# Side-chain changes in a minibinder against an Actinomycetes PspA/IM30 family protein

The target is a PspA/IM30 family protein from Actinomycetes, possibly a single domain of it.

Target sequence: MNIIHLSPVVGDEPTAAELAAIDREMPLIQADMELQAAETALDSAGPESLELARRRVRRAEQRVQKISRELANRNQGTEVVA

Starting binder sequence: SYLSKFYFFLRLAGVNVKNYNKKSVEKAIKIFREEGYKEVYAAVDKDGNVYLISVEDEKELKEAKKMFPEVFKLRLN

Structure prediction before any mutation:
Amino acid sequence: MNIIHLSPVVGDEPTAAELAAIDREMPLIQADMELQAAETALDSAGPESLELARRRVRRAEQRVQKISRELANRNQGTEVVA
Amino acid sequence: SYLSKFYFFLRLAGVNVKNYNKKSVEKAIKIFREEGYKEVYAAVDKDGNVYLISVEDEKELKEAKKMFPEVFKLRLN
């Protein structure tokens, strides 16, 4: 395990575009948070809940991929592909 | 992008994102990739210090979760 401490640096702010990307990508970030929660639940699952936990991870992975594709299509054009 | 997730996590943890630019994050991630690590997490301790963490397996991830109140996976893809 490698740990890097990030020191705060005055005057080296994120750009406005980088901050705006948070809002644009919020659906992806929320889907990723669910995937992380599903992965954690799978790691802690007992035998009786193992298959349910695996299905939750698969669903969350599929949703992350779908939203990622939708965001990529939006950035390349003006229309959202359903 | 992992950068949007990093700043989102800092905001959730109450850290001022304006003190952290992408160059320091990119430098740390470059170090981790050169060492062969694929799983990178952001963490903030109770004093507000910010860390990037690279783990090799689930045992190290569990250790990191004991060291920090919350960790947030950045998914470097």

All structures and binding effects here come from prediction, not measurement.

## Candidate 1: Val50Leu

The predicted effect of Val50Leu on binding is unfavorable. In the binder's second strand, Val50 lies against target Leu6 and pairs with it through a backbone hydrogen bond. Leucine does the same, so the contacts do not explain the decline, although valine's branched shape generally suits a strand better.

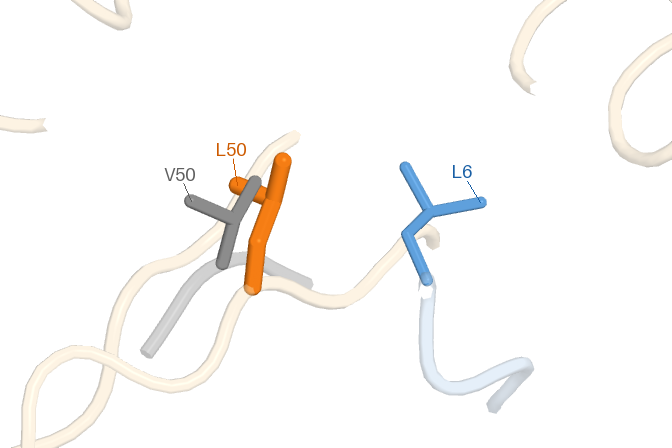
Binder change Val50Leu beside target Leu6, with the old side chain gray, the new one orange and target residues blue. In every panel, a dashed line is a polar contact in that particular model; the text follows the consensus of the predictions, so the two can differ.

## Candidate 2: Ser54Pro

For Ser54Pro, the computed verdict is destabilizing for binding. Further along that strand, binder Ser54 makes a backbone hydrogen bond with target Asn2. Proline still touches Asn2, but it has no amide hydrogen to donate and the bond disappears. Binder Ala28 and Ile31 also leave target Ile4, and binder Phe32 leaves Asn2, suggesting that the paired strands loosen at this end.

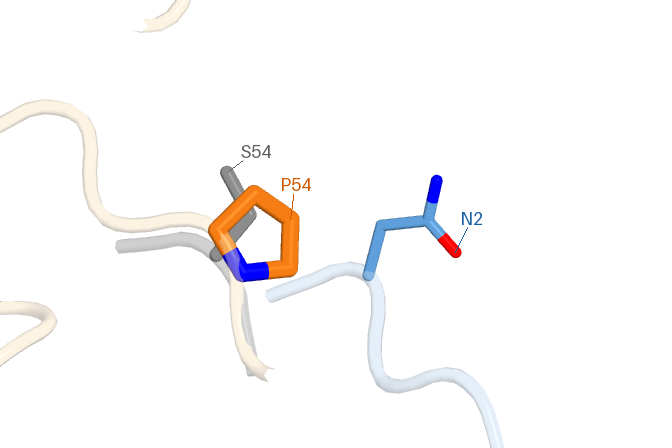
Binder change Ser54Pro near target Asn2.

## Candidate 3: Tyr7Val

Against the target, Tyr7Val is predicted to perform far worse than the running best. From the binder's first helix, Tyr7 spans target Pro14 and Ile22, whereas valine reaches only Ile22. Binder Asn19 and Asn21 also lose their backbone bonds to target Val9 and Asp12. The large ring may help hold the target's loop in place.

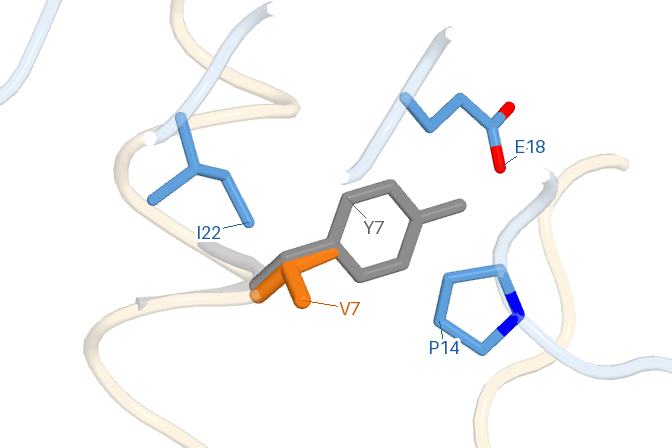
Binder change Tyr7Val with target Pro14, Glu18 and Ile22.

## Candidate 4: Leu52Glu

Leu52Glu is modelled as a strongly affinity-reducing change. Binder Leu52, in the middle of the second strand, bonds to the backbone of target Ile4 and rests against target Leu6. With glutamate, no reliable bound arrangement emerges. A likely cause is the cost of placing a charge among hydrophobic side chains.

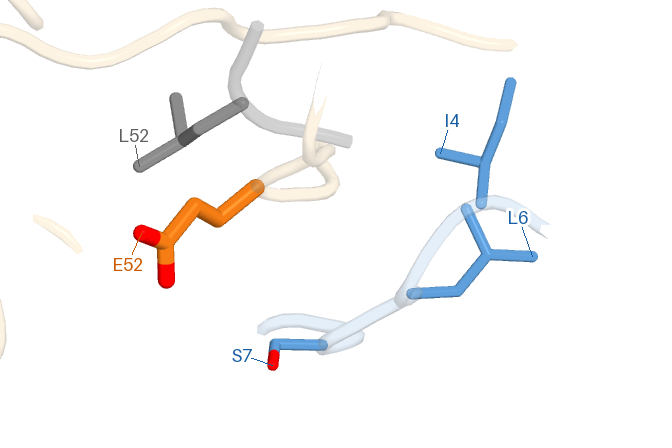
Binder change Leu52Glu with target Ile4, Leu6 and Ser7.

## Candidate 5: Leu52Ala

Modelling suggests that the binder loses affinity upon Leu52Ala. Alanine keeps the backbone bond to target Ile4 and still touches target Leu6, though binder Asn19 loses its contact with target Pro8. A methyl group probably fills the space less well than leucine. Taken with the glutamate result, this points to a need for nonpolar bulk.

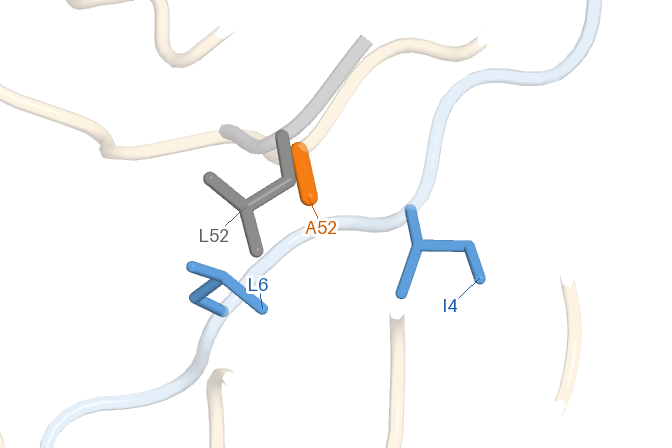
Binder change Leu52Ala with target Ile4 and Leu6.

## Candidate 6: Ile53Val

Ile53Val has essentially no predicted effect on binding. Binder Ile53 sits against target Met1 and Ile3, and valine preserves that packing. Both side chains are branched, hydrophobic and well suited to strands, so the extra carbon appears dispensable. The running best keeps isoleucine.

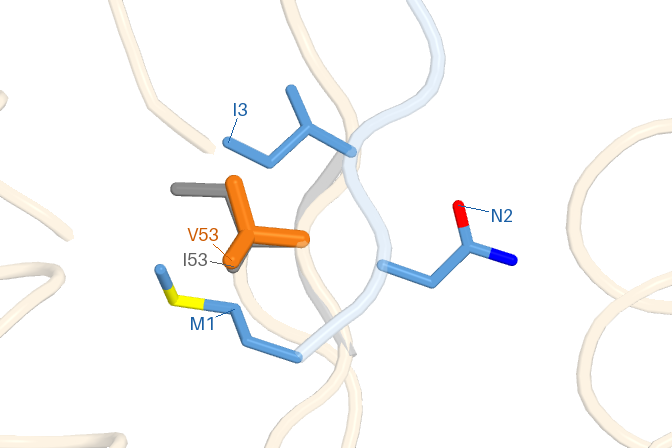
Binder change Ile53Val with target Met1, Asn2 and Ile3.

## Candidate 7: Asn21Trp

The computed verdict on Asn21Trp is strongly destabilizing for binding. Asn21 lies in a binder loop, nestled against target Asp12 and joined to it by a backbone hydrogen bond. The tryptophan variant yields no trustworthy model of the complex. Its bulky ring may be incompatible with the close approach of the two loops.

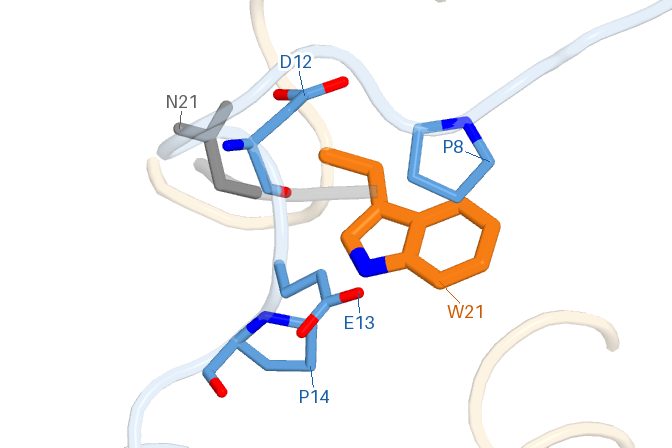
Binder change Asn21Trp with target Pro8, Asp12, Glu13 and Pro14.

## Candidate 8: Tyr7Arg

Tyr7Arg performs far worse than the running best in the prediction. Like tyrosine, the binder's new arginine reaches target Pro14 and Ile22, and it adds a salt bridge to target Glu18. However, binder Lys22 stops packing against Glu18, and binder Asn21 loses its backbone bond to target Asp12. Reach alone seems insufficient: a flexible, charged chain may be a poor substitute for a flat aromatic surface.

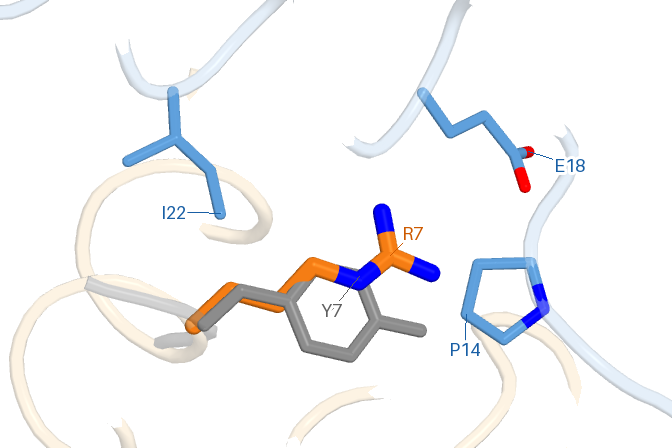
Binder change Tyr7Arg with target Pro14, Glu18 and Ile22.

## Candidate 9: Phe8His

In the modelled complex, Phe8His is an affinity-reducing change. Phe8, on the binder's first helix, covers a hydrophobic patch of target helix formed by Met26, Ile29 and Met33. Histidine retains Met26 and Ile29 but misses Met33, which binder Leu12 now touches. The smaller, more polar ring is probably a poorer match for this patch.

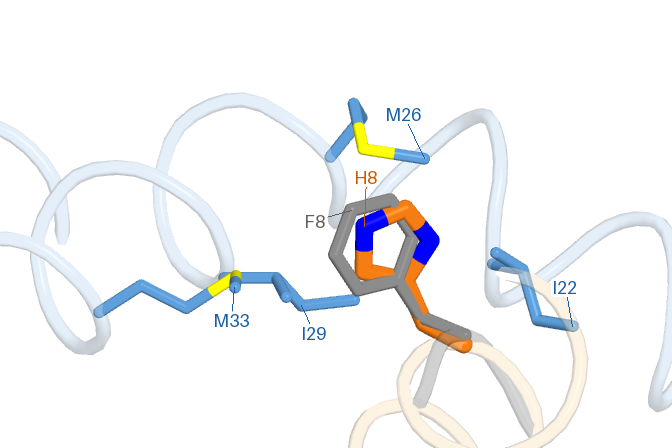
Binder change Phe8His with target Ile22, Met26, Ile29 and Met33.

## Candidate 10: Phe72Ser

Modelling suggests that the binder gains affinity upon Phe72Ser. In the binder's final loop, Phe72 lies against target Met33 and Gln36, while serine only grazes Gln36. Binder Lys5 now hydrogen-bonds to Gln36 and contacts target Ile29, and binder Ser54 adds a hydrogen bond to the backbone of target Asn2. Removing the ring may give Lys5 room to engage the target helix. This candidate becomes the running best.

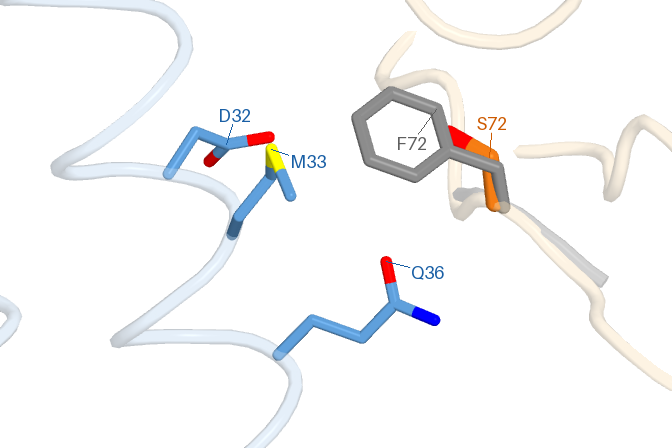
Binder change Phe72Ser with target Asp32, Met33 and Gln36.

## Candidate 11: Tyr7Ser

The predicted effect of Tyr7Ser on binding is highly unfavorable. The binder gives up the ring that spans target Pro14 and Ile22, and the complex can no longer be modelled with confidence. Serine is presumably too short and polar to replace it. Along with valine and arginine, it suggests that this site depends on a large aromatic side chain.

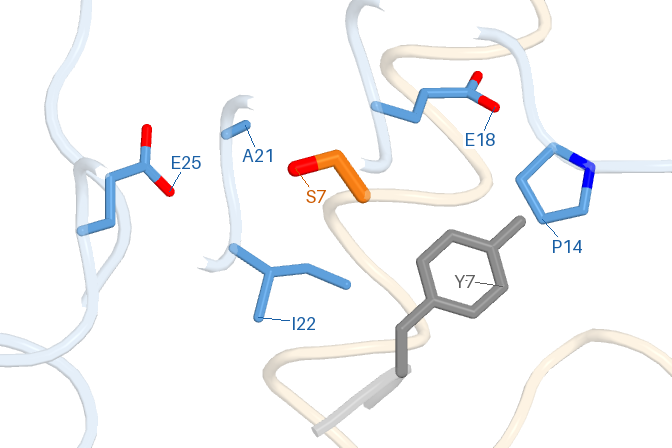
Binder change Tyr7Ser, laid onto the earlier design's pose, with target Pro14, Glu18, Ala21, Ile22 and Glu25.

## Candidate 12: Tyr20Phe

For Tyr20Phe, the computed verdict is roughly neutral for binding. From a binder loop, Tyr20 packs against target Leu6 and Pro8, and so does phenylalanine. Hydrogen bonds from binder Asn21 to target Asp12 and from binder Ser54 to target Asn2 drop out at little apparent cost. The hydroxyl seems unnecessary, but the running best keeps tyrosine.

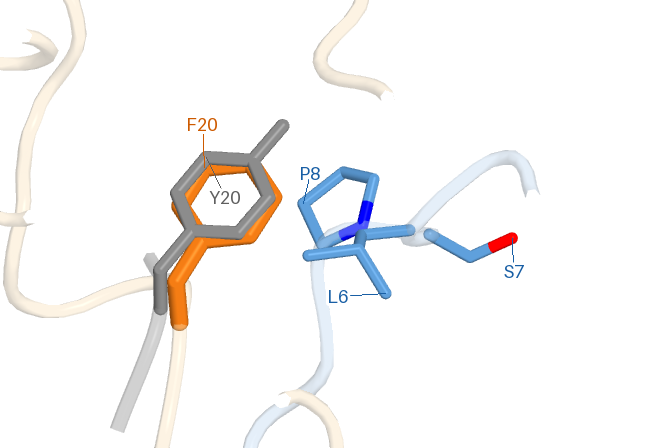
Binder change Tyr20Phe with target Leu6, Ser7 and Pro8.

## Candidate 13: Lys5Glu

Against the target, Lys5Glu is expected to perform far worse than the running best. Lys5, on the binder's first helix, touches target Ile29, forms a salt bridge with target Asp32 and hydrogen-bonds to target Gln36. Glutamate keeps only the Ile29 contact and brings a negative charge close to Asp32. The salt bridge from binder Lys73 to target Glu39 also goes. Turning attraction into repulsion plausibly drives the decline.

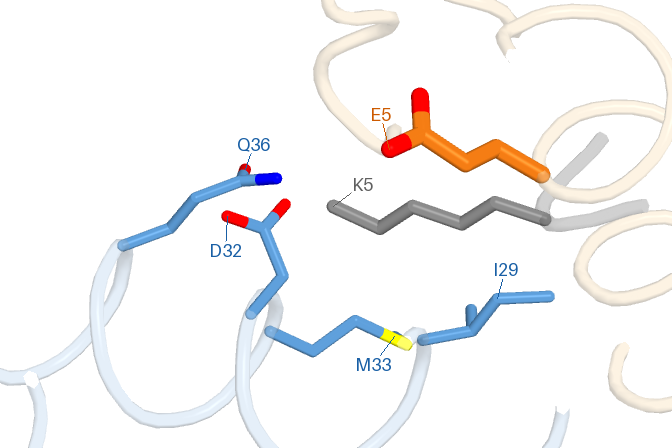
Binder change Lys5Glu with target Ile29, Asp32, Met33 and Gln36.

## Candidate 14: Tyr20Met

Tyr20Met is predicted to reduce affinity sharply. At binder position 20, methionine keeps tyrosine's contact with target Leu6 but misses target Pro8. Binder Asn19 also leaves Pro8, and binder Asn21 loses a hydrogen bond to target Asp12, whose backbone now pairs with binder Lys22. Since phenylalanine is tolerated, the ring seems to be what matters, consistent with the way aromatic faces stack against proline.

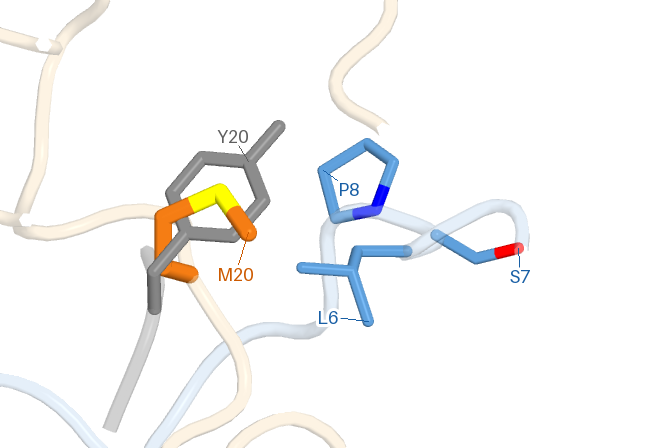
Binder change Tyr20Met with target Leu6, Ser7 and Pro8.

## Candidate 15: Lys5Ala

Upon Lys5Ala, the modelled binder loses affinity. Alanine only brushes target Ile29 and cannot make lysine's bonds to target Asp32 and Gln36. Binder Lys73 again loses its salt bridge to target Glu39. The penalty is milder than with glutamate, which fits the idea that removing an attraction costs less than reversing it.

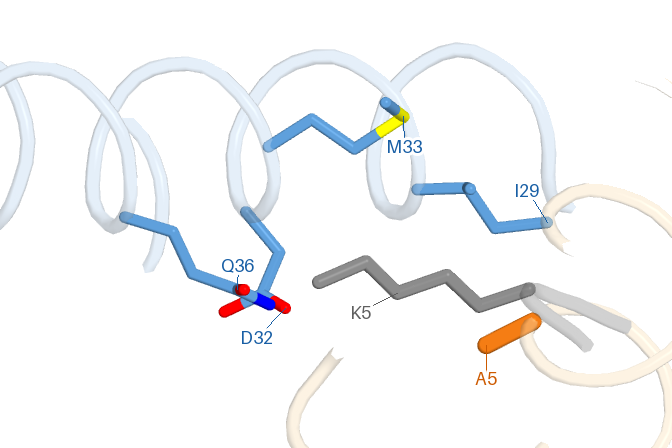
Binder change Lys5Ala with target Ile29, Asp32, Met33 and Gln36.

## Candidate 16: Ser4Leu

Ser4Leu has a highly unfavorable predicted effect on binding. Ser4, on the binder's first helix, sits against target Ile22 and Glu25 and hydrogen-bonds to Glu25. Leucine extends the packing to target Ala21 but cannot make that bond, and more distant polar links to target Asn2, Asp12 and Glu39 are lost. The larger side chain may crowd the helices while leaving Glu25 without its hydroxyl partner.

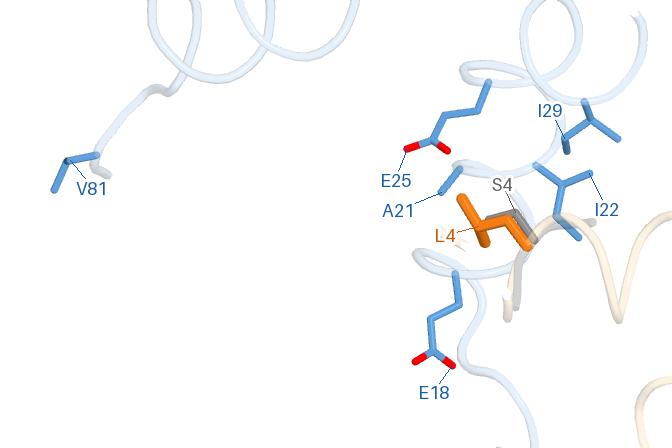
Binder change Ser4Leu with target Glu18, Ala21, Ile22, Glu25, Ile29 and Val81.

## Candidate 17: Glu60Ser

The computed verdict on Glu60Ser is stabilizing for binding. Glu60, in the binder's third helix, lies against target Met1 and hydrogen-bonds to its backbone. Serine makes only marginal contact, and binder Glu56 takes over the bond, while binder Ser54 loses a hydrogen bond to target Asn2. The shorter side chain may let the target's N-terminus settle more comfortably, though the contacts do not clearly explain the gain. This candidate, which also carries Phe72Ser, becomes the running best.

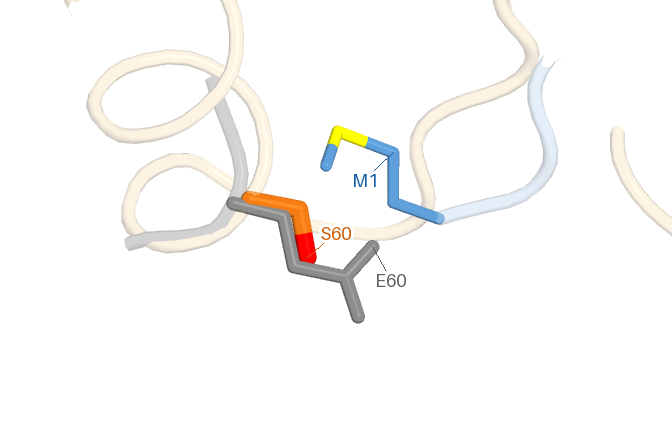
Binder change Glu60Ser near target Met1.

## Candidate 18: Ser72Leu

In the prediction, Ser72Leu performs far worse than the running best. Where the binder's serine just grazes target Gln36, leucine packs against target Met33, as the original phenylalanine does. Binder Lys5 loses its hydrogen bond to Gln36, and binder Phe32 and Met67 leave target Asn2 and Ile3. Both bulky residues trail serine and both lack that Lys5 bond, suggesting that space here is worth more than hydrophobic contact.

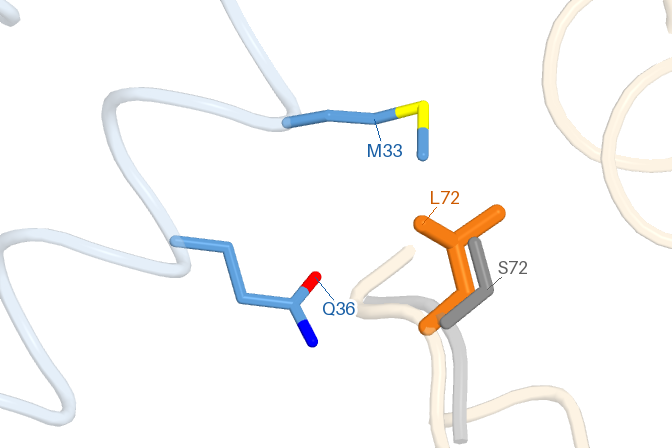
Binder change Ser72Leu with target Met33 and Gln36.

## The overall best design

The best design carries Phe72Ser + Glu60Ser. It is predicted to bind far better than the starting binder, and its interface is modelled with confidence.

Final binder sequence: SYLSKFYFFLRLAGVNVKNYNKKSVEKAIKIFREEGYKEVYAAVDKDGNVYLISVEDEKSLKEAKKMFPEVSKLRLN

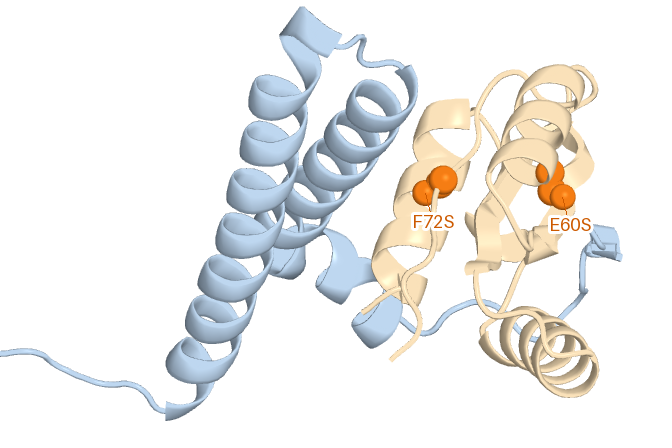
The whole final complex, with the target pale blue, the binder pale orange and the changed side chains, Ser60 and Ser72, as orange spheres.

## What the predictions favor for this target

Along the target's N-terminal strand, the predictions favor unbroken backbone pairing through binder positions 50, 52 and 54, with no proline at 54. Binder position 52 prefers leucine to a small or acidic residue, position 50 prefers valine to leucine, and position 53 accepts isoleucine or valine.

Around the target's loop, they favor aromatic rings: binder Tyr7 across target Pro14 and Ile22, and tyrosine or phenylalanine at binder position 20 against target Leu6 and Pro8. Non-aromatic replacements at either site are heavily penalized, as is tryptophan in place of binder Asn21 beside target Asp12.

On the target's helix, they favor matching the local chemistry. Binder Phe8 covers target Met26, Ile29 and Met33, the small hydroxyl side chain of binder Ser4 meets target Glu25, and the positive charge of binder Lys5 meets target Asp32. Leucine at binder position 4 and negative charge at position 5 are especially costly in the models.

At binder positions 60 and 72, the predictions favor serine over the larger residues tried. Each serine makes little contact itself, but appears to leave a neighbor room to hydrogen-bond to the target.